Researcher: The target is the 50S ribosomal protein L30e from Nitrososphaerota, and the binder is an antibody Fv.

Target: MKVLEKVIRDAVAADKYKSGVKEVLQSVKGTKLIIVSKSIDSADRAKLEEQAKAANVAVYEYHGTSVQLGKLCNKPFRITAIAIKSGTAAEIEAIMAEKEAAAAK

Starting design: VH: QVQLQQSAAELARPGASVKMSCKASGYKYKYFGLHWVKQRPGQGLEWIGYISLHFEWAEYNQNFKDKTTLTADKSSSTAYMQLNSLTSEDSAVYYCARDDFDTWFAYWGQGTLVTVSA VL: DIVLTQSPASLAVSLGQRATISCRASESVKYGGDTFLNWFQQTPGQPPKLLIYGASNLASGVPARFSGSGSGTDFSLNIHPMEEDDTAMYFCQQVLTEPLTFGGGTKLEIK

Predicted structure:
């Protein structure tokens, strides 16, 4: 999981991200990875998935709450959805592959 | 088990283009990509770039961005690398390799030798 | 770009003795408690073979006589005892930052 943390922390430090469901929906094009907390509203999740699929952007469901995702992003507030604007293709693909492997368990 | 099978050696003239392939089989996850690496005799290894087979995203070492084109065919699990405007400096063995979260460049193709001669 | 400098360029070691190969990175290859440095062995006509990942972790199927150590910017590959099959080129590689880079290589031979 260290790659996920690295990608998030690097993007946040470089101000290459958008947080909030509305902000993420408005910036899907050009996004490297969308991360959602498991507490996201199902209607919002569906909108994000639809737009991400159309733009060929991966969606990662973070296993923790919006509080925990906020902490992972080094923020003092909840984050329900975040669009990551940086990170390499290899890093993003490794993140998705690791999630796939964990789910198969 | 993961296997990477590369296309046969290429003999080309200066100024031409060649396109080589790397076919992946036995992979565990739908999300994976392949790195391309150049090795000239006596000059070591150079990373060329990365191509995602699932997303078809490509990333390039800036030194190779004008020299190479990376593409993929998801349905055949095959990555391609085209070398353009060949010179003698492009004579090398070209490898594809896989790096993901649990294998760390453990899988390499056998290499494709490109020889550029007048 | 992170430059990896290997030393020595060439090394001859008697059977049964210890071989030590160094790799120095121009910048730290460590992030969040993890180190992004690999070691490869390559015999002529073959692709590189992964020996060590994460500076010190032995890859699957690699004999225990291979070991890696170091942190941050200074790394070593050790082979003890040296065996005939260990005659090869050895490369370090960093995978923290693109472009991914390799050391220039160290040729290891039996004395």
């Amino acid at each position: 999981m260290k790659v996920l943390e690295k990608v998030i922390r690097d993007a946040v430090a470089a101000d290459k991200y958008k947080s909030g469901v509305k902000e993420v929906l408005q910036s899907v094009k050009g996004t490297k990875l969308i991360i959602v907390s498991k507490s996201i509203d199902s209607a919002d999740r569906a909108k994000l998935e639809e737009q991400a699929k159309a733009a060929n952007v991966a969606v990662y469901e973070y296993h923790g709450t919006s509080v925990q995702l906020g902490k992972l992003c080094n923020k003092p507030f909840r984050i329900t959805a975040i669009a990551i604007k940086s990170g390499t293709a290899a890093e993003i693909e490794a993140i998705m592959a690791e999630k796939e492997a964990a789910a198969a368990k | 088990q993961v296997q990477l099978q590369q296309s046969a050696a290429e003999l080309a003239r200066p100024g031409a283009s060649v396109k080589m392939s790397c076919k992946a089989s036995g992979y565990k996850y739908k999300y994976f990509g392949l790195h391309w690496v150049k090795q000239r005799p006596g000059q070591g290894l150079e990373w060329i770039g990365y191509i995602s087979l699932h997303f078809e995203w490509a990333e390039y070492n800036q030194n190779f961005k004008d020299k190479t084109t990376l593409t993929a065919d998801k349905s055949s699990s095959t990555a391609y690398m085209q070398l353009n405007s060949l010179t003698s400096e492009d004579s090398a063995v070209y490898y594809c390799a896989r790096d993901d979260f649990d294998t760390w460049f453990a899988y390499w193709g056998q290499g494709t030798l490109v020889t550029v001669s007048a | 770009d992170i430059v990896l400098t290997q030393s020595p360029a060439s090394l001859a070691v008697s059977l049964g003795q210890r071989a030590t190969i160094s790799c120095r990175a121009s910048e730290s290859v460590k992030y969040g408690g993890d180190t992004f440095l690999n070691w490869f062995q390559q015999t002529p006509g073959q692709p590189p073979k992964l020996l060590i990942y994460g500076a010190s972790n032995l890859a699957s199927g690699v004999p225990a006589r291979f070991s890696g150590s170091g942190s941050g910017t200074d790394f070593s590959l050790n082979i003890h005892p040296m065996e005939e099959d260990d005659t090869a080129m050895y490369f370090c590689q960093q995978v923290l930052t693109e472009p991914l880079t390799f050391g220039g290589g160290t040729k290891l031979e039996i004395k």

Where does it sit?

Modeller: Mainly on the target's terminal helices. The heavy chain (HC) covers the stretch from T88 to A101, rich in alanine and glutamate, and reaches N56 and A58. The light chain (LC) meets K2, K6 and T88. Numbering is sequential along each chain. All structures and binding outcomes here are predictions from modelled complexes, not measurements.

Researcher: Does HC Y50M reduce affinity for the target?

Modeller: Yes, predicted affinity falls sharply. Y50, in CDR-H2, rests against target A89 and A90 and hydrogen bonds to E93. The variant has no reliable placement. Methionine lacks both the flat ring and the hydroxyl, so either loss could be responsible.

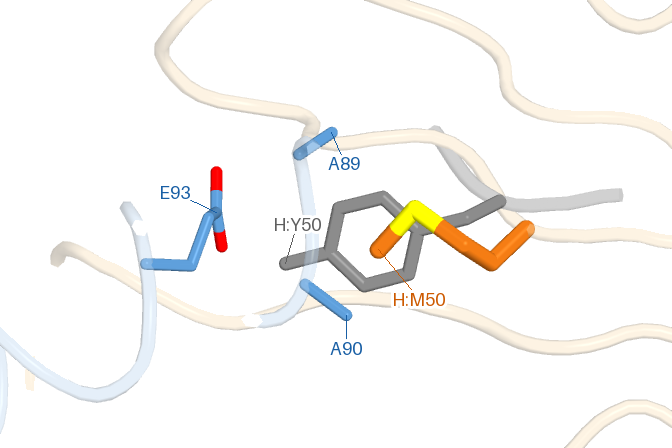
HC Y50M near target A89, A90 and E93, with the old side chain gray, the new one orange and target residues blue. In every panel, a dashed line is a polar contact in that particular model; the text goes by what most predictions agree on, which may be fewer bonds.

Researcher: Would HC Y31R, S52K and F101W together be preferred over the running best?

Modeller: No, the starting design is predicted to bind far better. Y31 in CDR-H1 lies on target M96, A97 and E100, S52 hydrogen bonds to E93, and F101 in CDR-H3 covers A97, E98 and A101. The variant's pose is uncertain. Longer or bulkier side chains may crowd the helix, but no single replacement can be blamed.

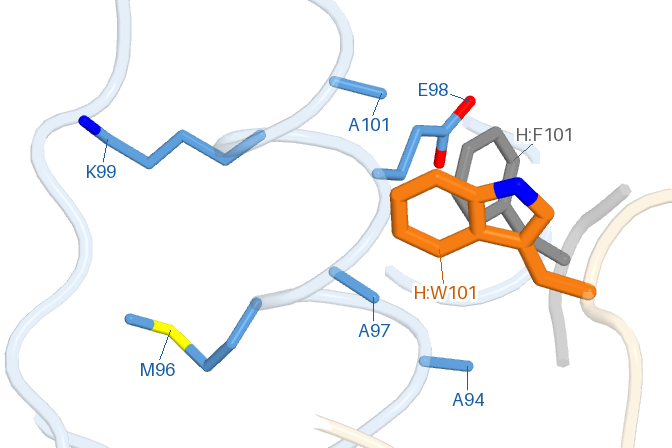
HC F101W, laid onto the earlier pose, near target A97, E98 and A101.

Researcher: Summarise the effect of HC Y50H and E59H with LC E98I.

Modeller: Greatly reduced predicted binding, with no dependable pose. Besides changing Y50, this replaces HC E59, which touches target T88 and A89 and hydrogen bonds to the A89 backbone, and LC E98, also against T88. Disturbing so much around the start of one helix may undo the fit.

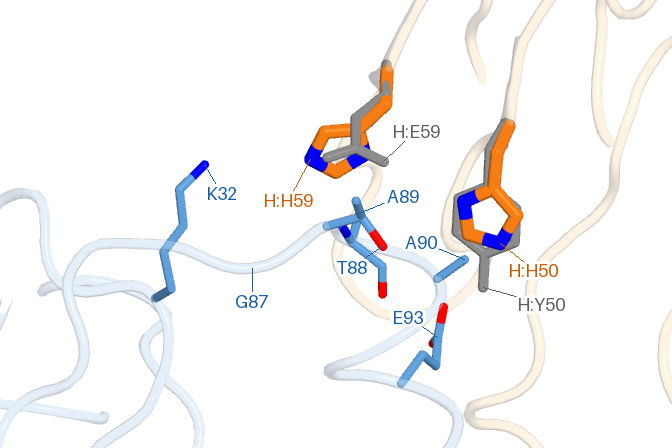
HC E59H and Y50H, laid onto the earlier pose, near target T88, A89, A90 and E93.

Researcher: Does HC Y31D give the target a stronger partner?

Modeller: No, a much weaker one is predicted. The ring covering target M96, A97 and E100 is gone, and the complex cannot be placed with confidence. Aspartate probably covers too little of this patch and brings negative charge near E100.

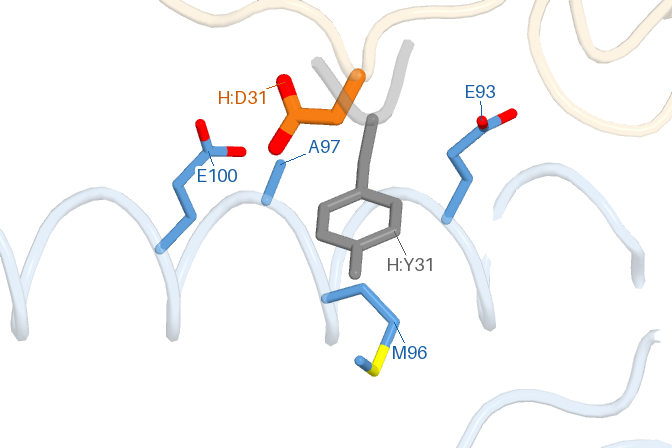
HC Y31D, laid onto the earlier pose, near target E93, M96, A97 and E100.

Researcher: After HC F32N, H54K and F101K, does binding go down?

Modeller: Yes, steeply in the prediction, and no clear pose emerges. F32 bonds to target E93 through its backbone, H54 only grazes E93, and F101 covers A97, E98 and A101. Lysine might seem suited to an acidic helix, but losing the aromatic rings may cost more than charge repays.

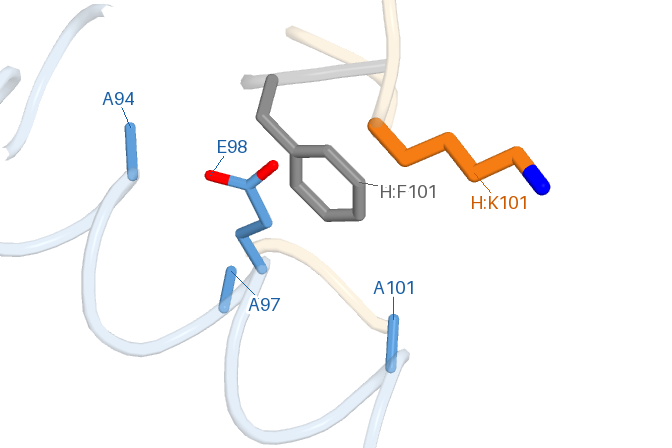
HC F101K, laid onto the earlier pose, near target A94, A97, E98 and A101.

Researcher: Do HC Y50S and S52T reduce affinity?

Modeller: Yes, the predicted loss is large, and the placement unreliable. Both original residues hydrogen bond to target E93, and both replacements keep a hydroxyl. Serine, though, has neither tyrosine's reach nor its cover over A89 and A90, which suggests a hydroxyl alone is insufficient. Threonine's share is unknown.

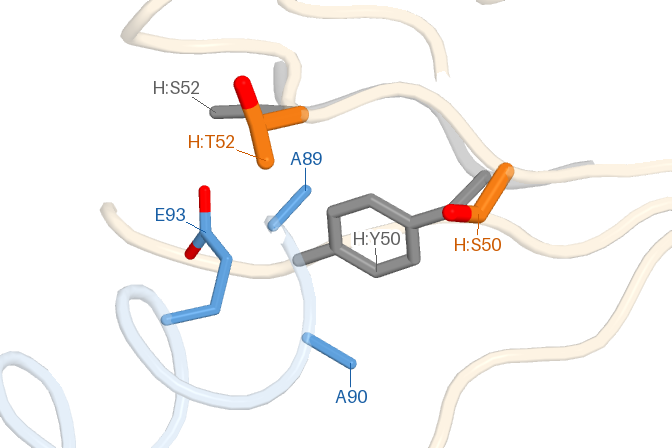
HC Y50S and S52T near target A89, A90 and E93.

Researcher: Would LC Y31R with L100Y be preferred?

Modeller: Yes, it is predicted to bind better. In CDR-L1, Y31 rests on target K6, whereas arginine forms a salt bridge with D10, despite sitting near K6's like charge. In CDR-L3, L100 has no stable contact, while tyrosine brushes T88 and A90. LC F36 also meets K6, and HC W57 bonds to the N56 backbone. The salt bridge plausibly helps, but the replacements are not separated. Both enter the running best.

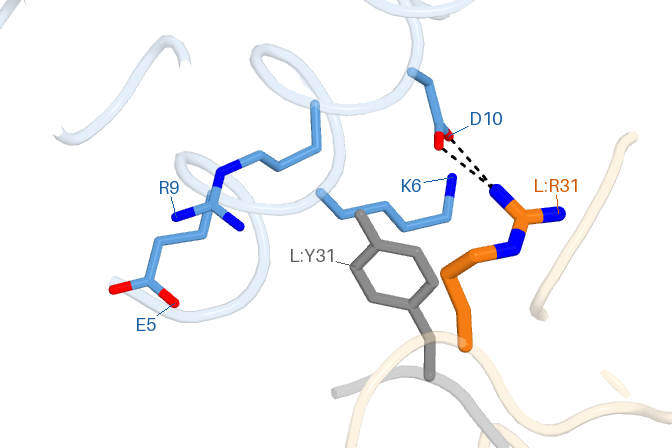
LC Y31R near target E5, K6, R9 and D10.

Researcher: Summarise the consequence of HC F32L and Y50H with LC D34L.

Modeller: Much weaker predicted binding, without a trustworthy pose. F32's backbone bond to target E93, Y50's packing on A89, A90 and E93, and D34's salt bridge with K2 are all at stake. The effects are entangled, although the result fits the earlier losses on replacing Y50.

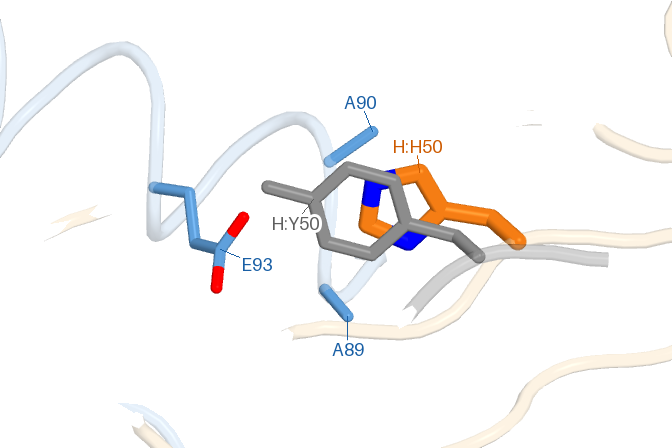
HC Y50H near target A89, A90 and E93.

Researcher: Do HC Y29F and F55L make a stronger partner?

Modeller: No, a far weaker one in the model. Y29 lies on target E100 and A101, while F55 touches A58 and makes a backbone hydrogen bond to N56. These seemingly mild replacements leave the pose unresolved. The lost hydroxyl or the lost ring could matter, but the contacts cannot say which.

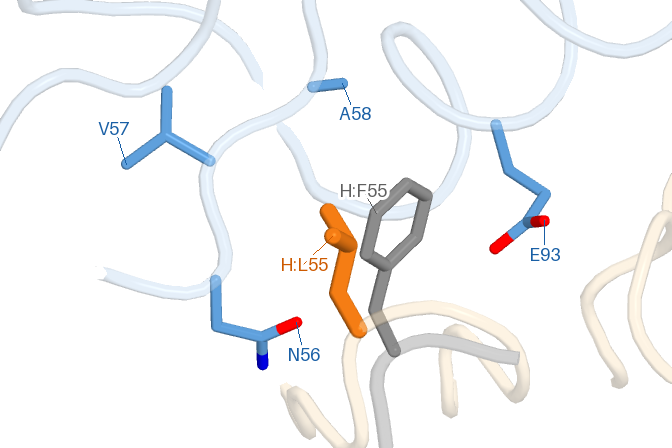
HC F55L, laid onto the earlier pose, near target N56, A58 and E93.

Researcher: After HC D102E, does binding go down?

Modeller: No, predicted binding stays about level. This CDR-H3 aspartate touches target K2, whereas the longer glutamate sits near the similarly charged E98. The extra reach brings no evident benefit, and the running best stays.

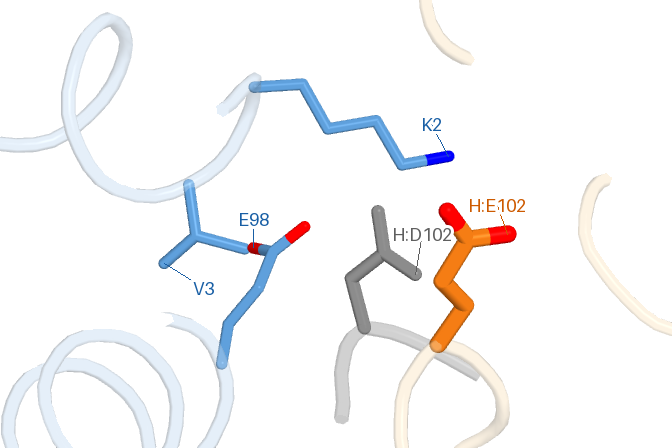
HC D102E near target K2, V3 and E98.

Researcher: Does HC D102E combined with LC D34H and L96F reduce affinity?

Modeller: No, it raises predicted affinity. E102 now contacts target M1, K2, V3 and E98 and bonds to the K2 and V3 backbone, though E98's like charge remains close. H34 stays on K2, trading the salt bridge for a hydrogen bond to E5. F96 keeps leucine's packing and backbone bond with K6. Elsewhere, HC W104 meets A94, LC Y100 bonds to T88, and LC R31 is no longer close to K6's charge. Since D102E alone is neutral, the LC replacements probably contribute, by themselves or with it. All three carry forward.

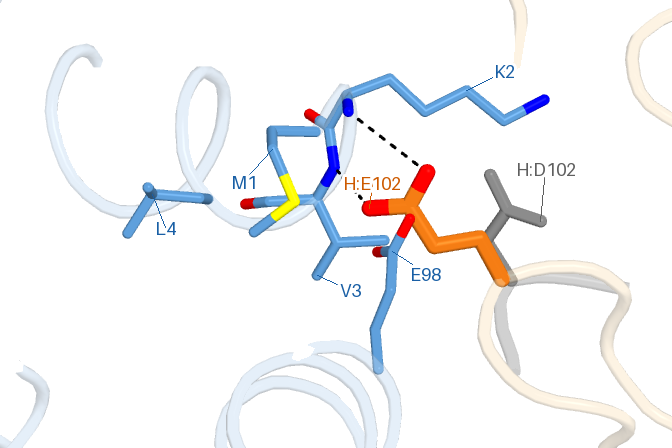
HC D102E near target M1, K2, V3 and E98.

Researcher: Would LC E98T be preferred over the running best?

Modeller: Yes, the model has it binding better, so it is kept. Both side chains touch target T88. HC Y50 regains its hydrogen bond to E93, while HC E59 loses packing on A89, and HC E102 on M1 and V3. A small, uncharged residue may sit more easily beside T88, though the contacts give no clear explanation.

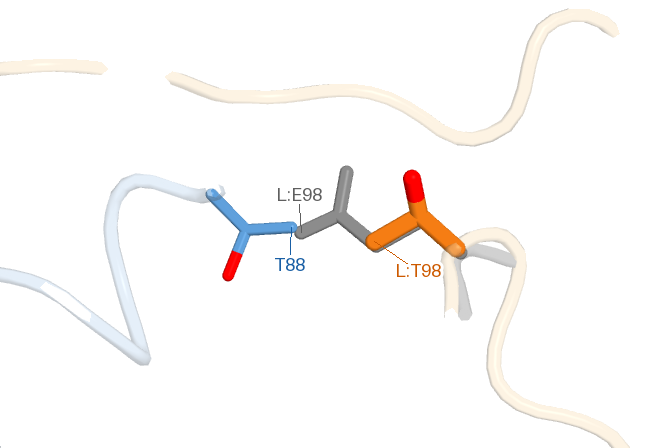
LC E98T beside target T88.

Researcher: Summarise what HC E59V does.

Modeller: It greatly reduces predicted binding. Glutamate touches target T88 and hydrogen bonds to the A89 backbone, while valine just skims A89. HC Y31 also loses its backbone bond to E100, and HC W57 its bond to N56 and contact with I92. A carboxylate suits the exposed backbone amides at the start of a helix, so E59 probably anchors the wider interface.

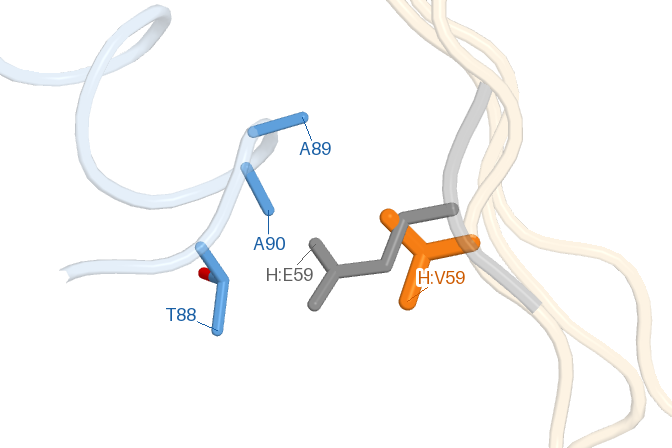
HC E59V near target T88, A89 and A90.

Researcher: Does LC F96D give a stronger partner?

Modeller: No, a weaker one is expected. Aspartate keeps the backbone bond to target K6 and swaps packing for a salt bridge, while LC R31 loses contact with R9. Nonpolar cover of the lysine's long stem, which leucine also provides, seems worth more than pairing with its charge.

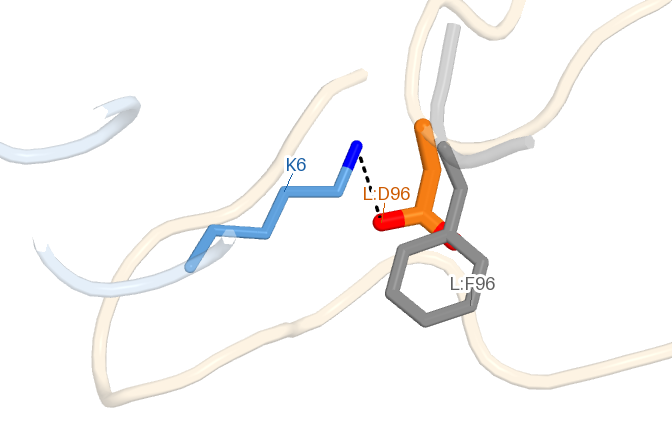
LC F96D beside target K6.

Researcher: After HC H54R with LC H34Y and T98L, does binding go down?

Modeller: Yes, it declines in the prediction. Each replacement keeps its predecessor's contact: R54 grazes target E93, Y34 touches K2, and L98 touches T88. HC E59 recovers packing on A89, but HC W57 loses its bond to N56. Added bulk seems to gain little, and the cause of the decline is unclear.

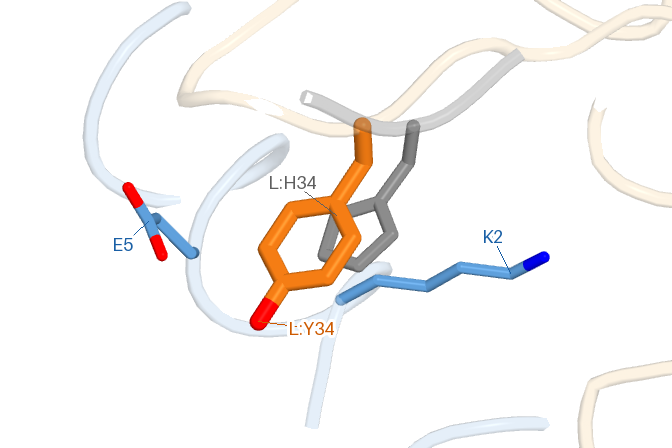
LC H34Y near target K2 and E5.

Researcher: Does HC F55Y reduce affinity?

Modeller: No, predicted affinity is about unchanged, and the running best stays. Tyrosine keeps the backbone bond to target N56 and contact with A58, but loses packing on N56 and E93. Its hydroxyl appears tolerated without finding a partner.

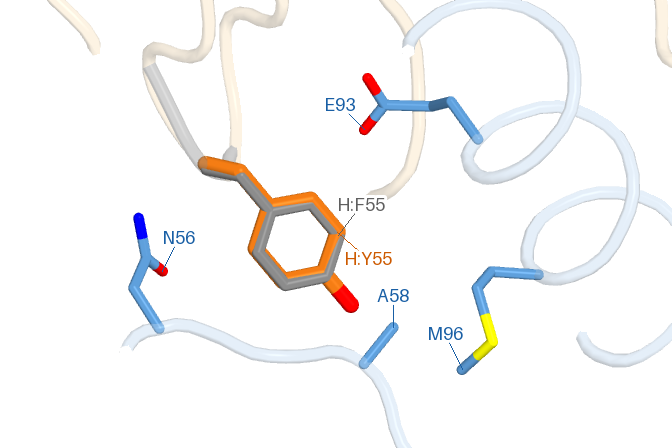
HC F55Y near target N56, A58, E93 and M96.

Researcher: Which design is best overall?

Modeller: The one carrying HC D102E and LC Y31R, D34H, L96F, E98T and L100Y. It is predicted to bind far better than the start, with a confidently modelled interface.

Final design: VH: QVQLQQSAAELARPGASVKMSCKASGYKYKYFGLHWVKQRPGQGLEWIGYISLHFEWAEYNQNFKDKTTLTADKSSSTAYMQLNSLTSEDSAVYYCARDDFETWFAYWGQGTLVTVSA VL: DIVLTQSPASLAVSLGQRATISCRASESVKRGGHTFLNWFQQTPGQPPKLLIYGASNLASGVPARFSGSGSGTDFSLNIHPMEEDDTAMYFCQQVFTTPYTFGGGTKLEIK

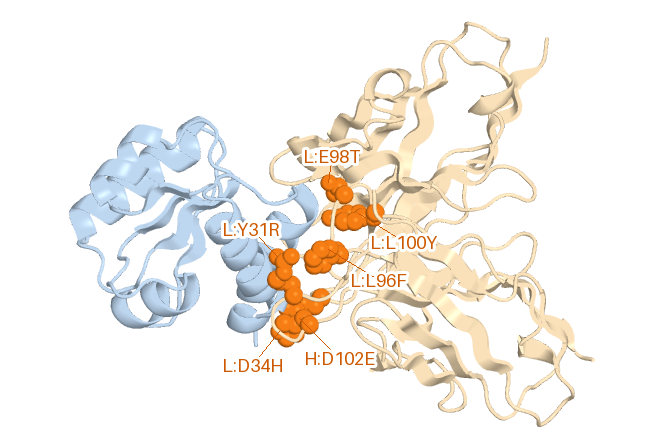
The whole final complex, with the target pale blue, the binder pale orange and side chains that differ from the start as orange spheres.

Researcher: What does this target want from a binder?

Modeller: The predictions favor aromatic cover and well-placed hydrogen bonds along its C-terminal helix. The clearest cases are HC Y31 over target M96 and A97, HC Y50 over A89 and A90 and reaching E93, and HC E59 at the A89 backbone. HC Y29, F32, S52 and F101 look worth keeping, though they change only in combinations, and HC 55 accepts phenylalanine or tyrosine.

On the LC, they favor nonpolar packing against target K6 at position 96 and threonine over glutamate at 98. With less certain individual credit, they also favor R31 toward target D10, H34 against K2 and Y100 toward T88. They argue against stripping rings from the HC interface, putting valine at HC 59, or trading packing for charge at HC 31 or LC 96.